# Fitting a nanobody to an OmpA-like domain

A surface that mixes hydrocarbon with charge is awkward to bind: a partner has to cover the nonpolar parts without stripping water from polar groups that it cannot satisfy. The site on this target, an OmpA-like domain-containing protein from Rhodobacterales, poses that problem. Its strands carry aliphatic side chains near charged ones, and its loops combine glycine, proline, isoleucine and acidic residues.

Target sequence: MPTVTFVFFDDGSAELTASAEDVLKDASRYVRGYENVSIVLAAHMTKAEDLAGNKIDAARFDAVHAKLVELGVDEEKITGGPVGPIEILDTESDNGAADRRVDVGFIVTAP

The binder is a nanobody (VHH), which at the outset cannot be placed reliably on the target.

Starting sequence: QVQLQESGGGLVQPGGSLRLSCAASGTIYSLFMAGWYRQAPGKERELVASIYSDGETRYAESVEGRFTISRDNVKNTLYLQMNSLKPEDTAMYYCRDFATNSWGQGTQVTVSS

Predicted structure:
């Protein structure tokens, strides 16, 4: 398992796509298979979404958190939260698609 | 809880450099995913640089090319190297550990001609 994976969202949405659900299923199996592995989430939004005022990064965090719990991950193993927008240089922008995401980081502690 | 202590702020002329440090004490995964935020008077706190568990970094447009975030896992310390400082960079700078949602107390950076 990589040390971080990503789930992505459509513009202005916190709804989990089928591919996001597949990523979370894999993450769940990994974390549940090892007592010393936990998850940290960093939920993002674009600057445009921030200006719309709907706090979509918090909604994305909530959606991913709830799905991991539904998949059997202990709430005590899930930390993190919304991290706010970061304004990336437009010269290599893909319409902000890279900022419509939640980072799913894995922490491995000593047994 | 993780405890975070920022240092390295100060008064500097435009074009100058500062290196901020954020020392973490606590669990062995402190600052595993972390970021630097800043808050200018009358503005909301904004994320300016972040680093993730795989070492990937991200930067706000306003600081890209001038700021570098890094992490020393042996010292459990997060750094922000700030070069080519501008008056617009004047703010209180905070580090944040994403895993514990812990914040430092902040360190003031003032860029004045």
């Amino acid at each position: 398992m990589p040390t971080v994976t990503f789930v992505f969202f459509d513009d202005g949405s916190a709804e989990l796509t089928a591919s996001a659900e597949d990523v979370l299923k894999d993450a769940s199996r990994y974390v549940r298979g090892y007592e010393n592995v936990s998850i940290v989430l960093a939920a993002h939004m674009t600057k445009a979404e921030d200006l719309a005022g709907n706090k979509i990064d918090a909604a994305r965090f909530d959606a991913v958190h709830a799905k991991l719990v539904e998949l059997g991950v202990d709430e005590e193993k899930i930390t993190g939260g919304p991290v706010g927008p970061i304004e990336i240089l437009d010269t290599e922008s893909d319409n902000g698609a890279a900022d419509r995401r939640v980072d799913v980081g894995f922490i491995v502690t000593a047994p | 809880q993780v405890q975070l202590q920022e240092s390295g702020g100060g008064l500097v002329q435009p074009g100058g450099s500062l290196r901020l440090s954020c020392a973490a004490s606590g669990t062995i995964y402190s600052l595993f995913m972390a970021g630097w935020y800043r808050q200018a008077p009358g503005k909301e706190r904004e994320l300016v640089a972040s680093i993730y568990s795989d070492g990937e970094t991200r930067y706000a447009e306003s600081v890209e090319g001038r700021f570098t975030i890094s992490r020393d896992n042996v010292k459990n310390t997060l750094y922000l190297q700030m070069n080519s400082l501008k008056p617009e960079d004047t703010a209180m700078y905070y580090c944040r550990d994403f895993a514990t949602n812990s914040w430092g107390q902040g360190t003031q950076v003032t860029v004045s001609s």

All structures and outcomes here are computed predictions, and experiments might show something different. Each mutant is compared with its parent, the best design up to that point. Numbering is sequential along each chain and follows no antibody scheme.

## T100S

In the T100S mutant, predicted recognition of the target is improved over the parent. The mutation removes a methyl group from CDR3 and keeps the hydroxyl, and the binder now adopts a well-defined position. Its Ser100 makes no lasting contact with the target, so contacts do not explain the gain. This mutant becomes the parent.

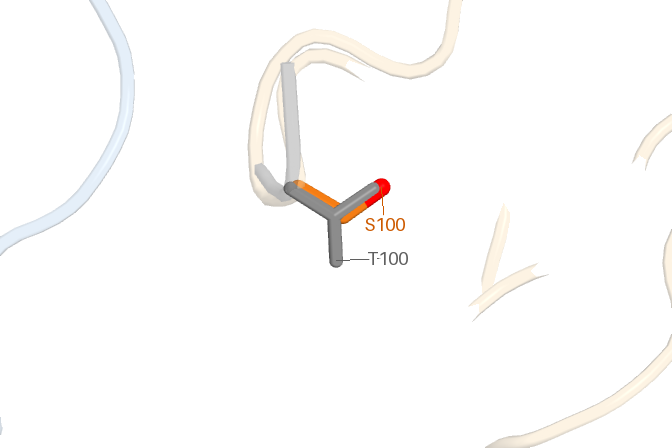
T100S, with the old side chain gray and the new one orange; target residues are blue in close-ups, but none is near enough to appear here. Here and below, any dashes link polar atoms that lie close in one sampled model; the text counts only contacts that most of the models share.

## R96F

With R96F included, the binder is expected to underperform the parent by a wide margin. Arg96 in CDR3 donates a hydrogen bond to the backbone of target Pro82. A phenyl ring has no equivalent donor, which may be why the mutant has no dependable binding mode. Arg96 stays.

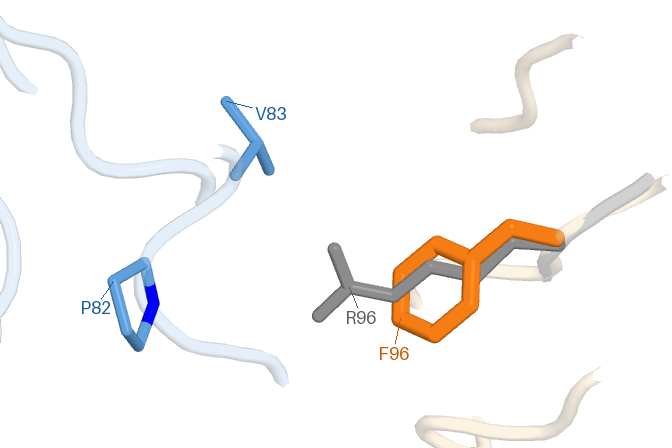
R96F laid onto the parent's pose, beside target Pro82 and Val83.

## S53D+R58H+F98Y

The S53D+R58H+F98Y mutant is predicted to bind far less strongly, and its placement is uncertain. In the parent, binder Ser53 hydrogen-bonds to the backbone of target Thr3, and binder Phe98 rests on target Val83. Binder Arg58 lies against target Ile86 and forms a salt bridge with target Asp99, although the target's like-charged Arg101 is close. Histidine, shorter and mostly neutral, would probably lose that bridge, but any of the mutations could be responsible. None is kept.

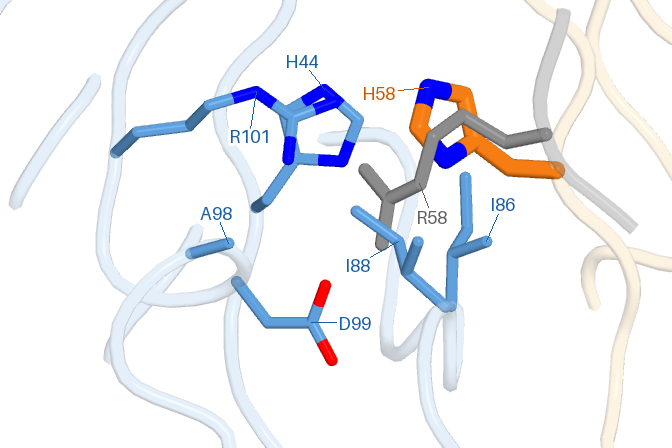
R58H among target His44, Ile86, Ile88, Asp99 and Arg101.

## S30G

Following S30G, the modelled complex shows essentially unchanged binding. Neither serine nor glycine at this CDR1 position holds a contact with the target, so removing the side chain has no evident cost at the interface. The parent keeps Ser30.

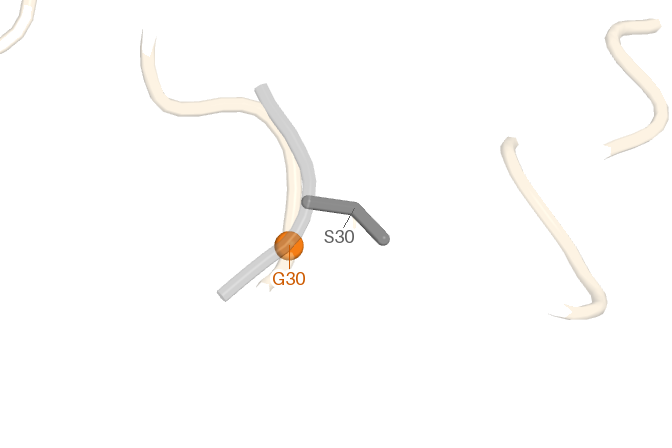
S30G, with no target residue close enough to draw.

## D54M

In the D54M mutant, computed recognition is much poorer than in the parent, and no clear docking arrangement emerges. Asp54 in CDR2 sits against target Val4. Methionine might seem a better neighbour for valine, but it is also longer and uncharged. The loop may depend on aspartate's compact, polar side chain, though the contact alone does not explain the loss. Asp54 is retained.

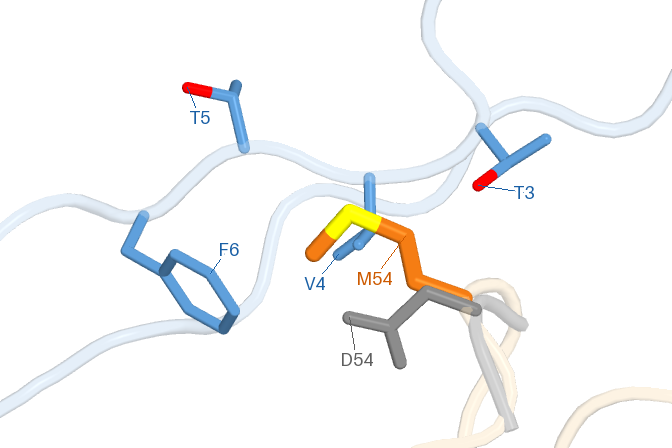
D54M superimposed on the parent's pose, near target Thr3, Val4, Thr5 and Phe6.

## F32S+Y52S+Y59R

With F32S+Y52S+Y59R included, the binder is predicted to fall far short of the parent and loses its defined position. In the parent, Phe32 leans on target Ile107, while Tyr52 hydrogen-bonds to target His44 and lies against both it and target Asp103. Binder Tyr59 only grazes the target loop from Ile86 to Ile88. Removing these aromatic rings together plausibly leaves too little surface for packing, but their shares cannot be separated. The set is dropped.

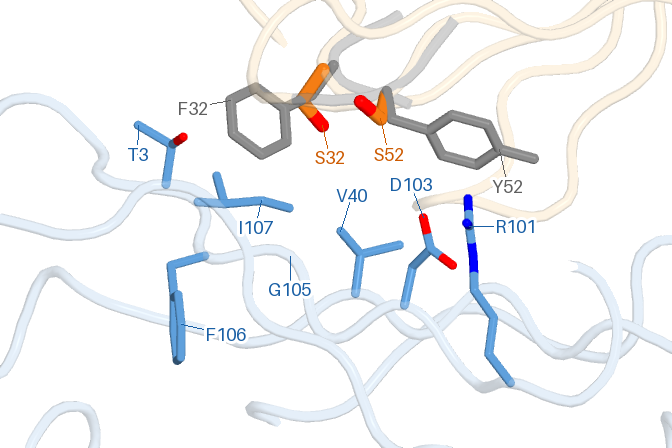
Y52S and F32S laid onto the parent's pose, with target residues including Val40, Arg101, Asp103 and Ile107.

## A34V

The A34V mutant is predicted to bind more strongly. Binder residue 34 has no persistent target contact as either alanine or valine, yet the nanobody shifts. Its Phe32 leaves target Ile107 and settles against target Val4, Ala42 and Asp103. Binder Met33 parts from target Val40, and binder Asp54 from target Val4. The branched valine may act indirectly, positioning CDR1 so that the ring sits better on the strands. A34V is carried forward.

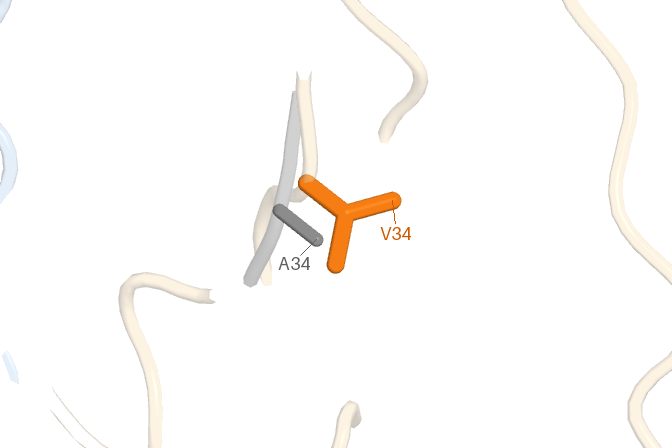
A34V, with no target residue within drawing range.

## Y29L+S30G+M33L

Following Y29L+S30G+M33L, the complex shows improved binding in the prediction. Binder Tyr29 lies against target Thr109, a contact that Leu29 gives up. Binder position 30 remains out of contact, and Leu33 brushes target Ala42 and Val83 just as methionine does. No new contact accounts for the gain, which might reflect the conformation of CDR1. The mutations enter the parent together.

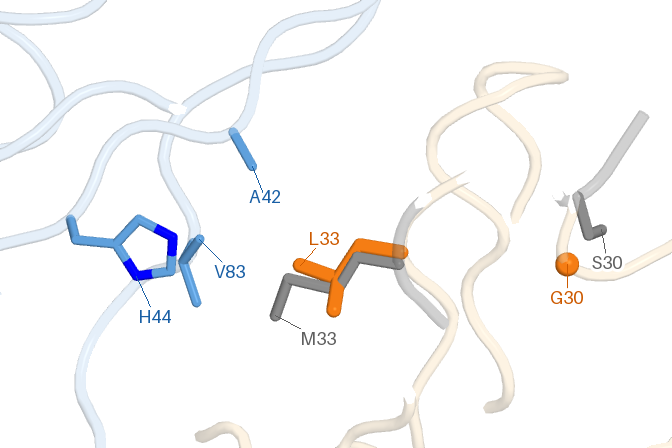
M33L and S30G, with target Ala42, His44 and Val83.

## F32S+L33Y+Y59L

In the F32S+L33Y+Y59L mutant, predicted recognition is far poorer than in the parent, with no reliable fit to the target. Binder Phe32 now covers target Val4, Val40, Leu41, Ala42, Asp103 and Gly105, a patch that serine is too small to span. The other positions make only light contact, binder Leu33 with target Ala42 and Val83, and binder Tyr59 with target Ile86 and Ile88. Loss of Phe32 is a plausible cause, but this mutant does not isolate it. The parent stands.

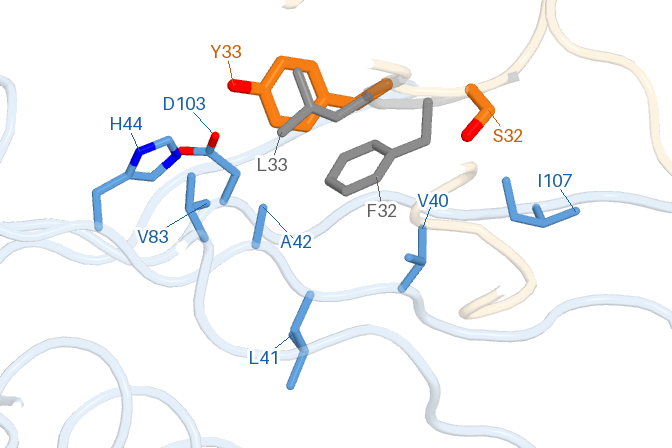
F32S and L33Y overlaid on the parent's pose, with target residues including Val40, Ala42, Val83 and Asp103.

## F32W

As long as F32W is included, the binder is expected to trail the parent badly. Tryptophan preserves the aromatic character that Phe32 presents to the target strands around Val40, Ala42 and Gly105, yet the mutant cannot be placed with confidence. Aromaticity alone seems insufficient, and the fused rings may be too large for the space. Phe32 stays.

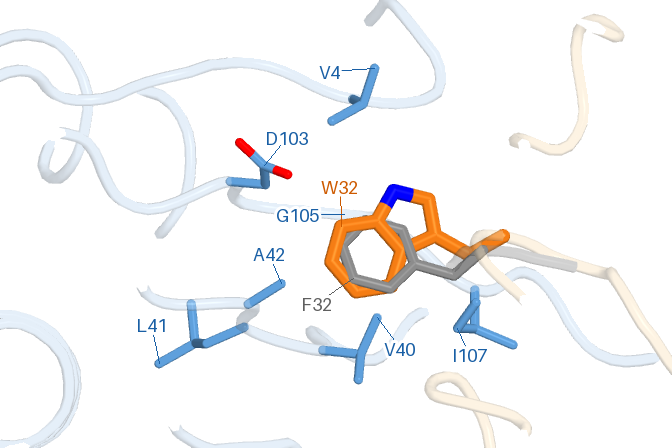
F32W beside target Val4, Val40, Leu41, Ala42, Asp103, Gly105 and Ile107.

## G30S+V34A+S100T

The G30S+V34A+S100T mutant is computed to bind less strongly. Each mutation restores a starting residue, and none of these positions holds a target contact before or after. Elsewhere, binder Tyr52 gains a hydrogen bond to target His44, and binder Asn101 meets target Gly80. These additions do not explain a decline, but the result agrees with the earlier separate gains from A34V and T100S. The reversions are discarded.

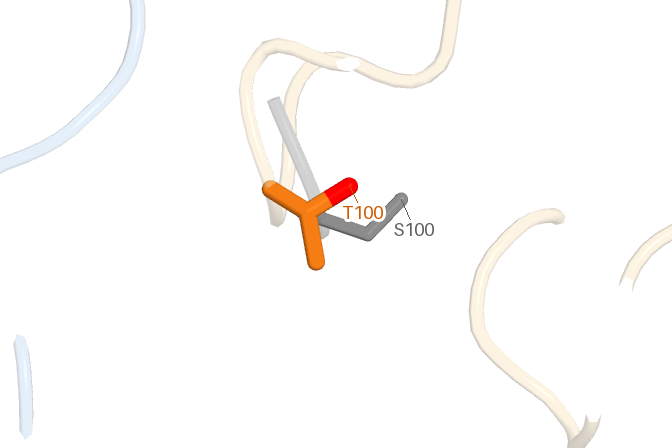
S100T, with no target residue near enough to show.

## L31I+F32S+L33I

Following L31I+F32S+L33I, the modelled complex shows severely impaired binding. Binder Ile31 keeps leucine's contact with target Ile107, and binder Ile33 rests on target Val40 instead of skimming Ala42 and Val83. Binder Ser32 retains none of phenylalanine's packing, and the salt bridge from binder Glu44 to target Lys55 disappears.

New contacts do form: binder Tyr52 meets target Val4, and the backbones of binder Phe98 and Ala99 hydrogen-bond to target Gly80 and Thr79, respectively. They apparently fail to offset the losses, and the parent is unchanged.

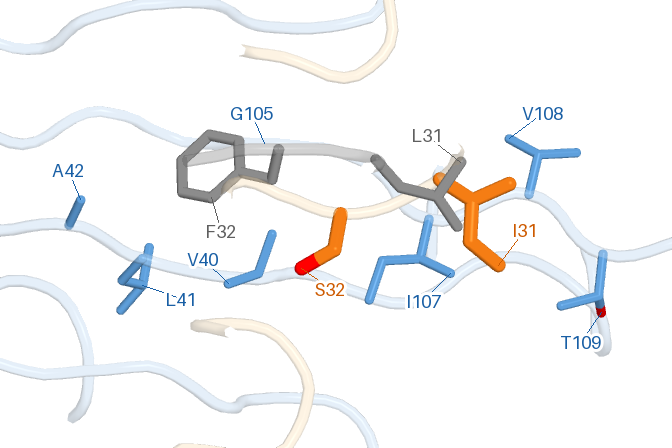
F32S and L31I, with target residues including Val40, Ala42, Gly105 and Ile107.

## F98Y

In the F98Y mutant, predicted recognition is poorer than in the parent. The CDR3 ring still lies on target Ala42 and Val83 and now also reaches target Gly80. Tyr98 hydrogen-bonds to the backbone of target Pro82 and, through its own backbone, to target Thr79, while binder Tyr52 gains a bond to target His44. The richer contacts do not explain the outcome. One possibility is that taking the added hydroxyl out of water costs more than the bonds repay. Phe98 is kept.

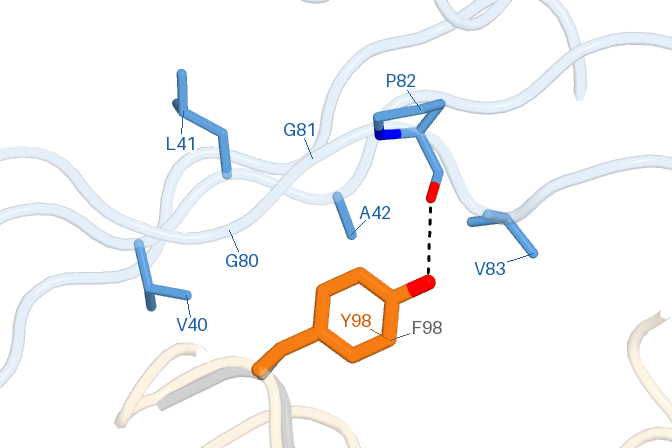
F98Y near target Ala42, Gly80, Gly81, Pro82 and Val83.

## F32L

With F32L included, the binder is expected to perform far below the parent, and its position becomes uncertain. Leucine is hydrophobic, but it lacks the broad, flat face that Phe32 lays across target Val4, Val40, Ala42 and their neighbours. Taken with F32W, this suggests that the patch selects for size and shape. The mutation is not adopted.

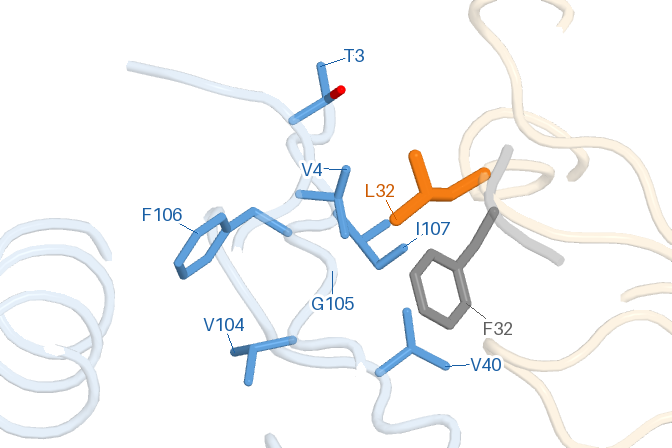
F32L, with target residues including Val4, Val40, Gly105 and Ile107.

## L33M

The L33M mutant is predicted to bind more strongly. Binder Leu33 only skims target Ala42 and Val83, whereas the restored methionine packs against Val83. Binder Ala60 also gains contact with target Ile86. Methionine's longer, flexible chain may reach the valine more easily, though that seems to depend on its surroundings, since it made only light contact before Y29L and S30G were present. Met33 returns to the parent.

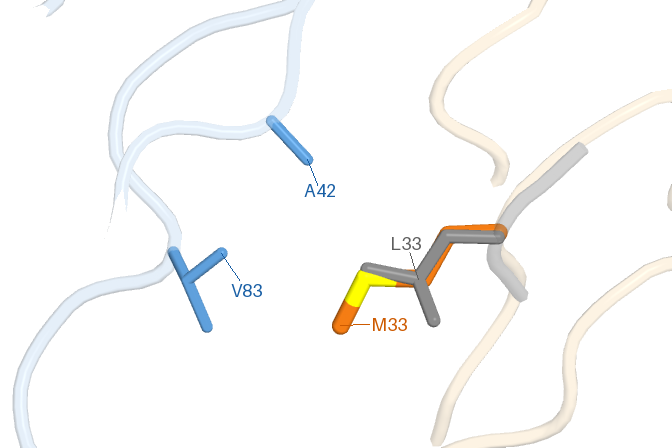
L33M next to target Ala42 and Val83.

## F32P+F98Y+N101T

Following F32P+F98Y+N101T, the complex shows greatly impaired binding in the prediction and has no well-defined arrangement. In the parent, Phe32 covers the target strands, Phe98 sits on target Ala42 and Val83, and Asn101 lightly touches target Thr79 and Gly80. Proline removes an aromatic face and constrains the CDR1 backbone, while F98Y is unfavourable alone in the previous parent. Both could contribute, and the effect of N101T is unknown. None is carried forward.

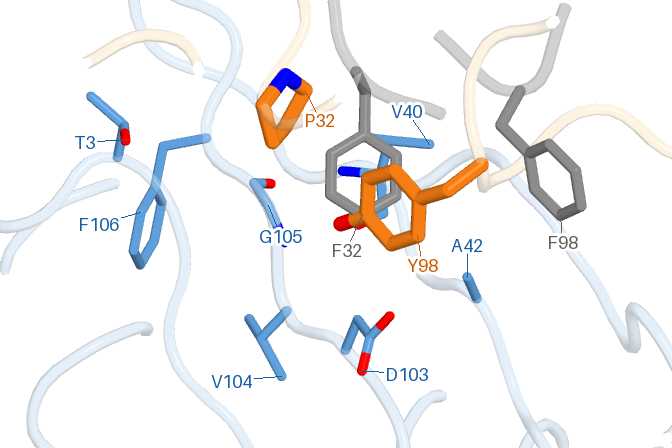
F32P and F98Y, with target residues including Val40, Ala42, Asp103 and Gly105.

## R58S

In the R58S mutant, computed recognition is much poorer than in the parent. Binder Arg58 packs against target Ile86 and pairs its charge with target Asp99. Serine gives up both interactions for a hydrogen bond to the backbone of target Glu87. The poor exchange suggests that this CDR2 position benefits from arginine's combination of reach and positive charge. Arg58 stays.

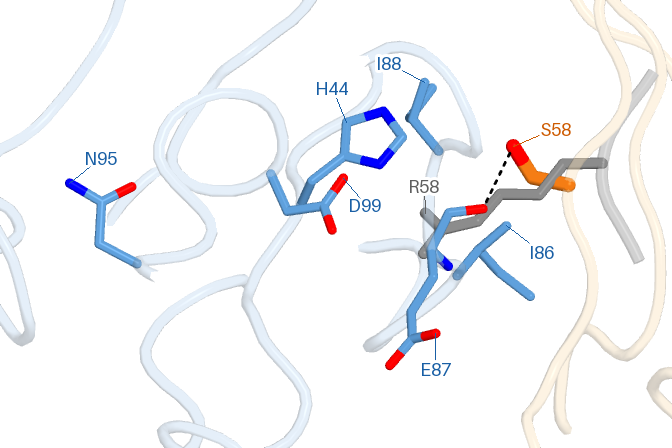
R58S among target His44, Ile86, Glu87, Ile88, Asn95 and Asp99.

## F98G

As long as F98G is included, the binder is predicted to lag far behind the parent, with no settled position on the target. Glycine removes the whole side chain that covers target Ala42 and Val83. That probably leaves the nonpolar patch uncovered and may also loosen CDR3. Phe98 is retained.

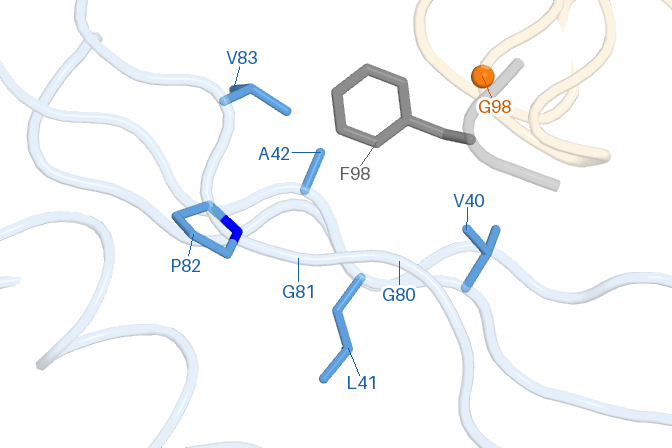
F98G, with target residues including Val40, Ala42, Pro82 and Val83.

## F32M

The F32M mutant is expected to bind far less strongly and cannot be docked reliably. Binder Phe32 lies over target Val4, Val40, Ala42, Asp103 and Gly105. Methionine is nonpolar and adaptable, but like leucine it seems unable to stand in for a rigid, flat ring. The parent keeps Phe32.

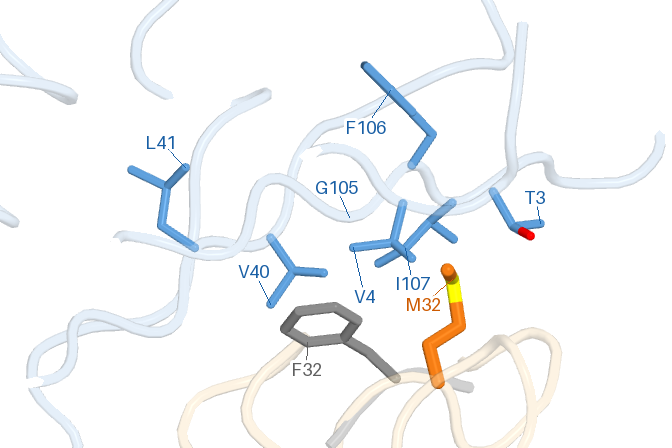
F32M, with target residues including Val4, Val40, Leu41 and Gly105.

## The resulting design: Y29L+S30G+A34V+T100S

The best design overall is the parent produced by L33M. It has a confidently modelled interface and is predicted to bind far better than the starting nanobody.

Final sequence: QVQLQESGGGLVQPGGSLRLSCAASGTILGLFMVGWYRQAPGKERELVASIYSDGETRYAESVEGRFTISRDNVKNTLYLQMNSLKPEDTAMYYCRDFASNSWGQGTQVTVSS

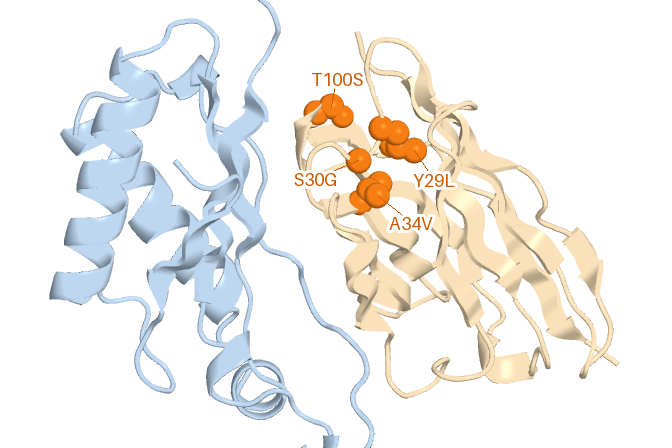
The whole final complex, with the target pale blue, the binder pale orange and the side chains that differ from the start as orange spheres.

## What this target wants from a binder

The predictions favor a nonpolar core formed by CDR1 and CDR3. Binder Phe32 covers the target strands around Val4, Val40 and Ala42, and tryptophan, leucine and methionine each fare far worse there. Binder Phe98 covers target Ala42 and Val83, where a plain phenyl ring does better than tyrosine and far better than glycine. Alongside them, binder Met33 is preferred to leucine against target Val83, and binder Leu31 rests on target Ile107.

Around that core, the predictions favor long, positive side chains at binder Arg58, which reaches target Asp99, and binder Arg96, which bonds to the backbone of target Pro82. Binder Tyr52 adds a hydrogen bond to target Asp103. The framework also participates, although no mutant tests it. Its Tyr37, Leu47 and Glu61 bond to the target's loop backbone between Val83 and Leu89, and its Arg38 and Glu44 form salt bridges with target Glu87 and Lys55, respectively.

Away from direct contact, the favored binder residues are Val34, Ser100 and the Leu29 and Gly30 pair, which may help by shaping the loops. The changes to avoid, by these predictions, are replacing Phe32 or Phe98, removing Arg58 or Arg96, putting methionine in place of Asp54, and trading well-fitted packing or a salt bridge for extra hydrogen bonds.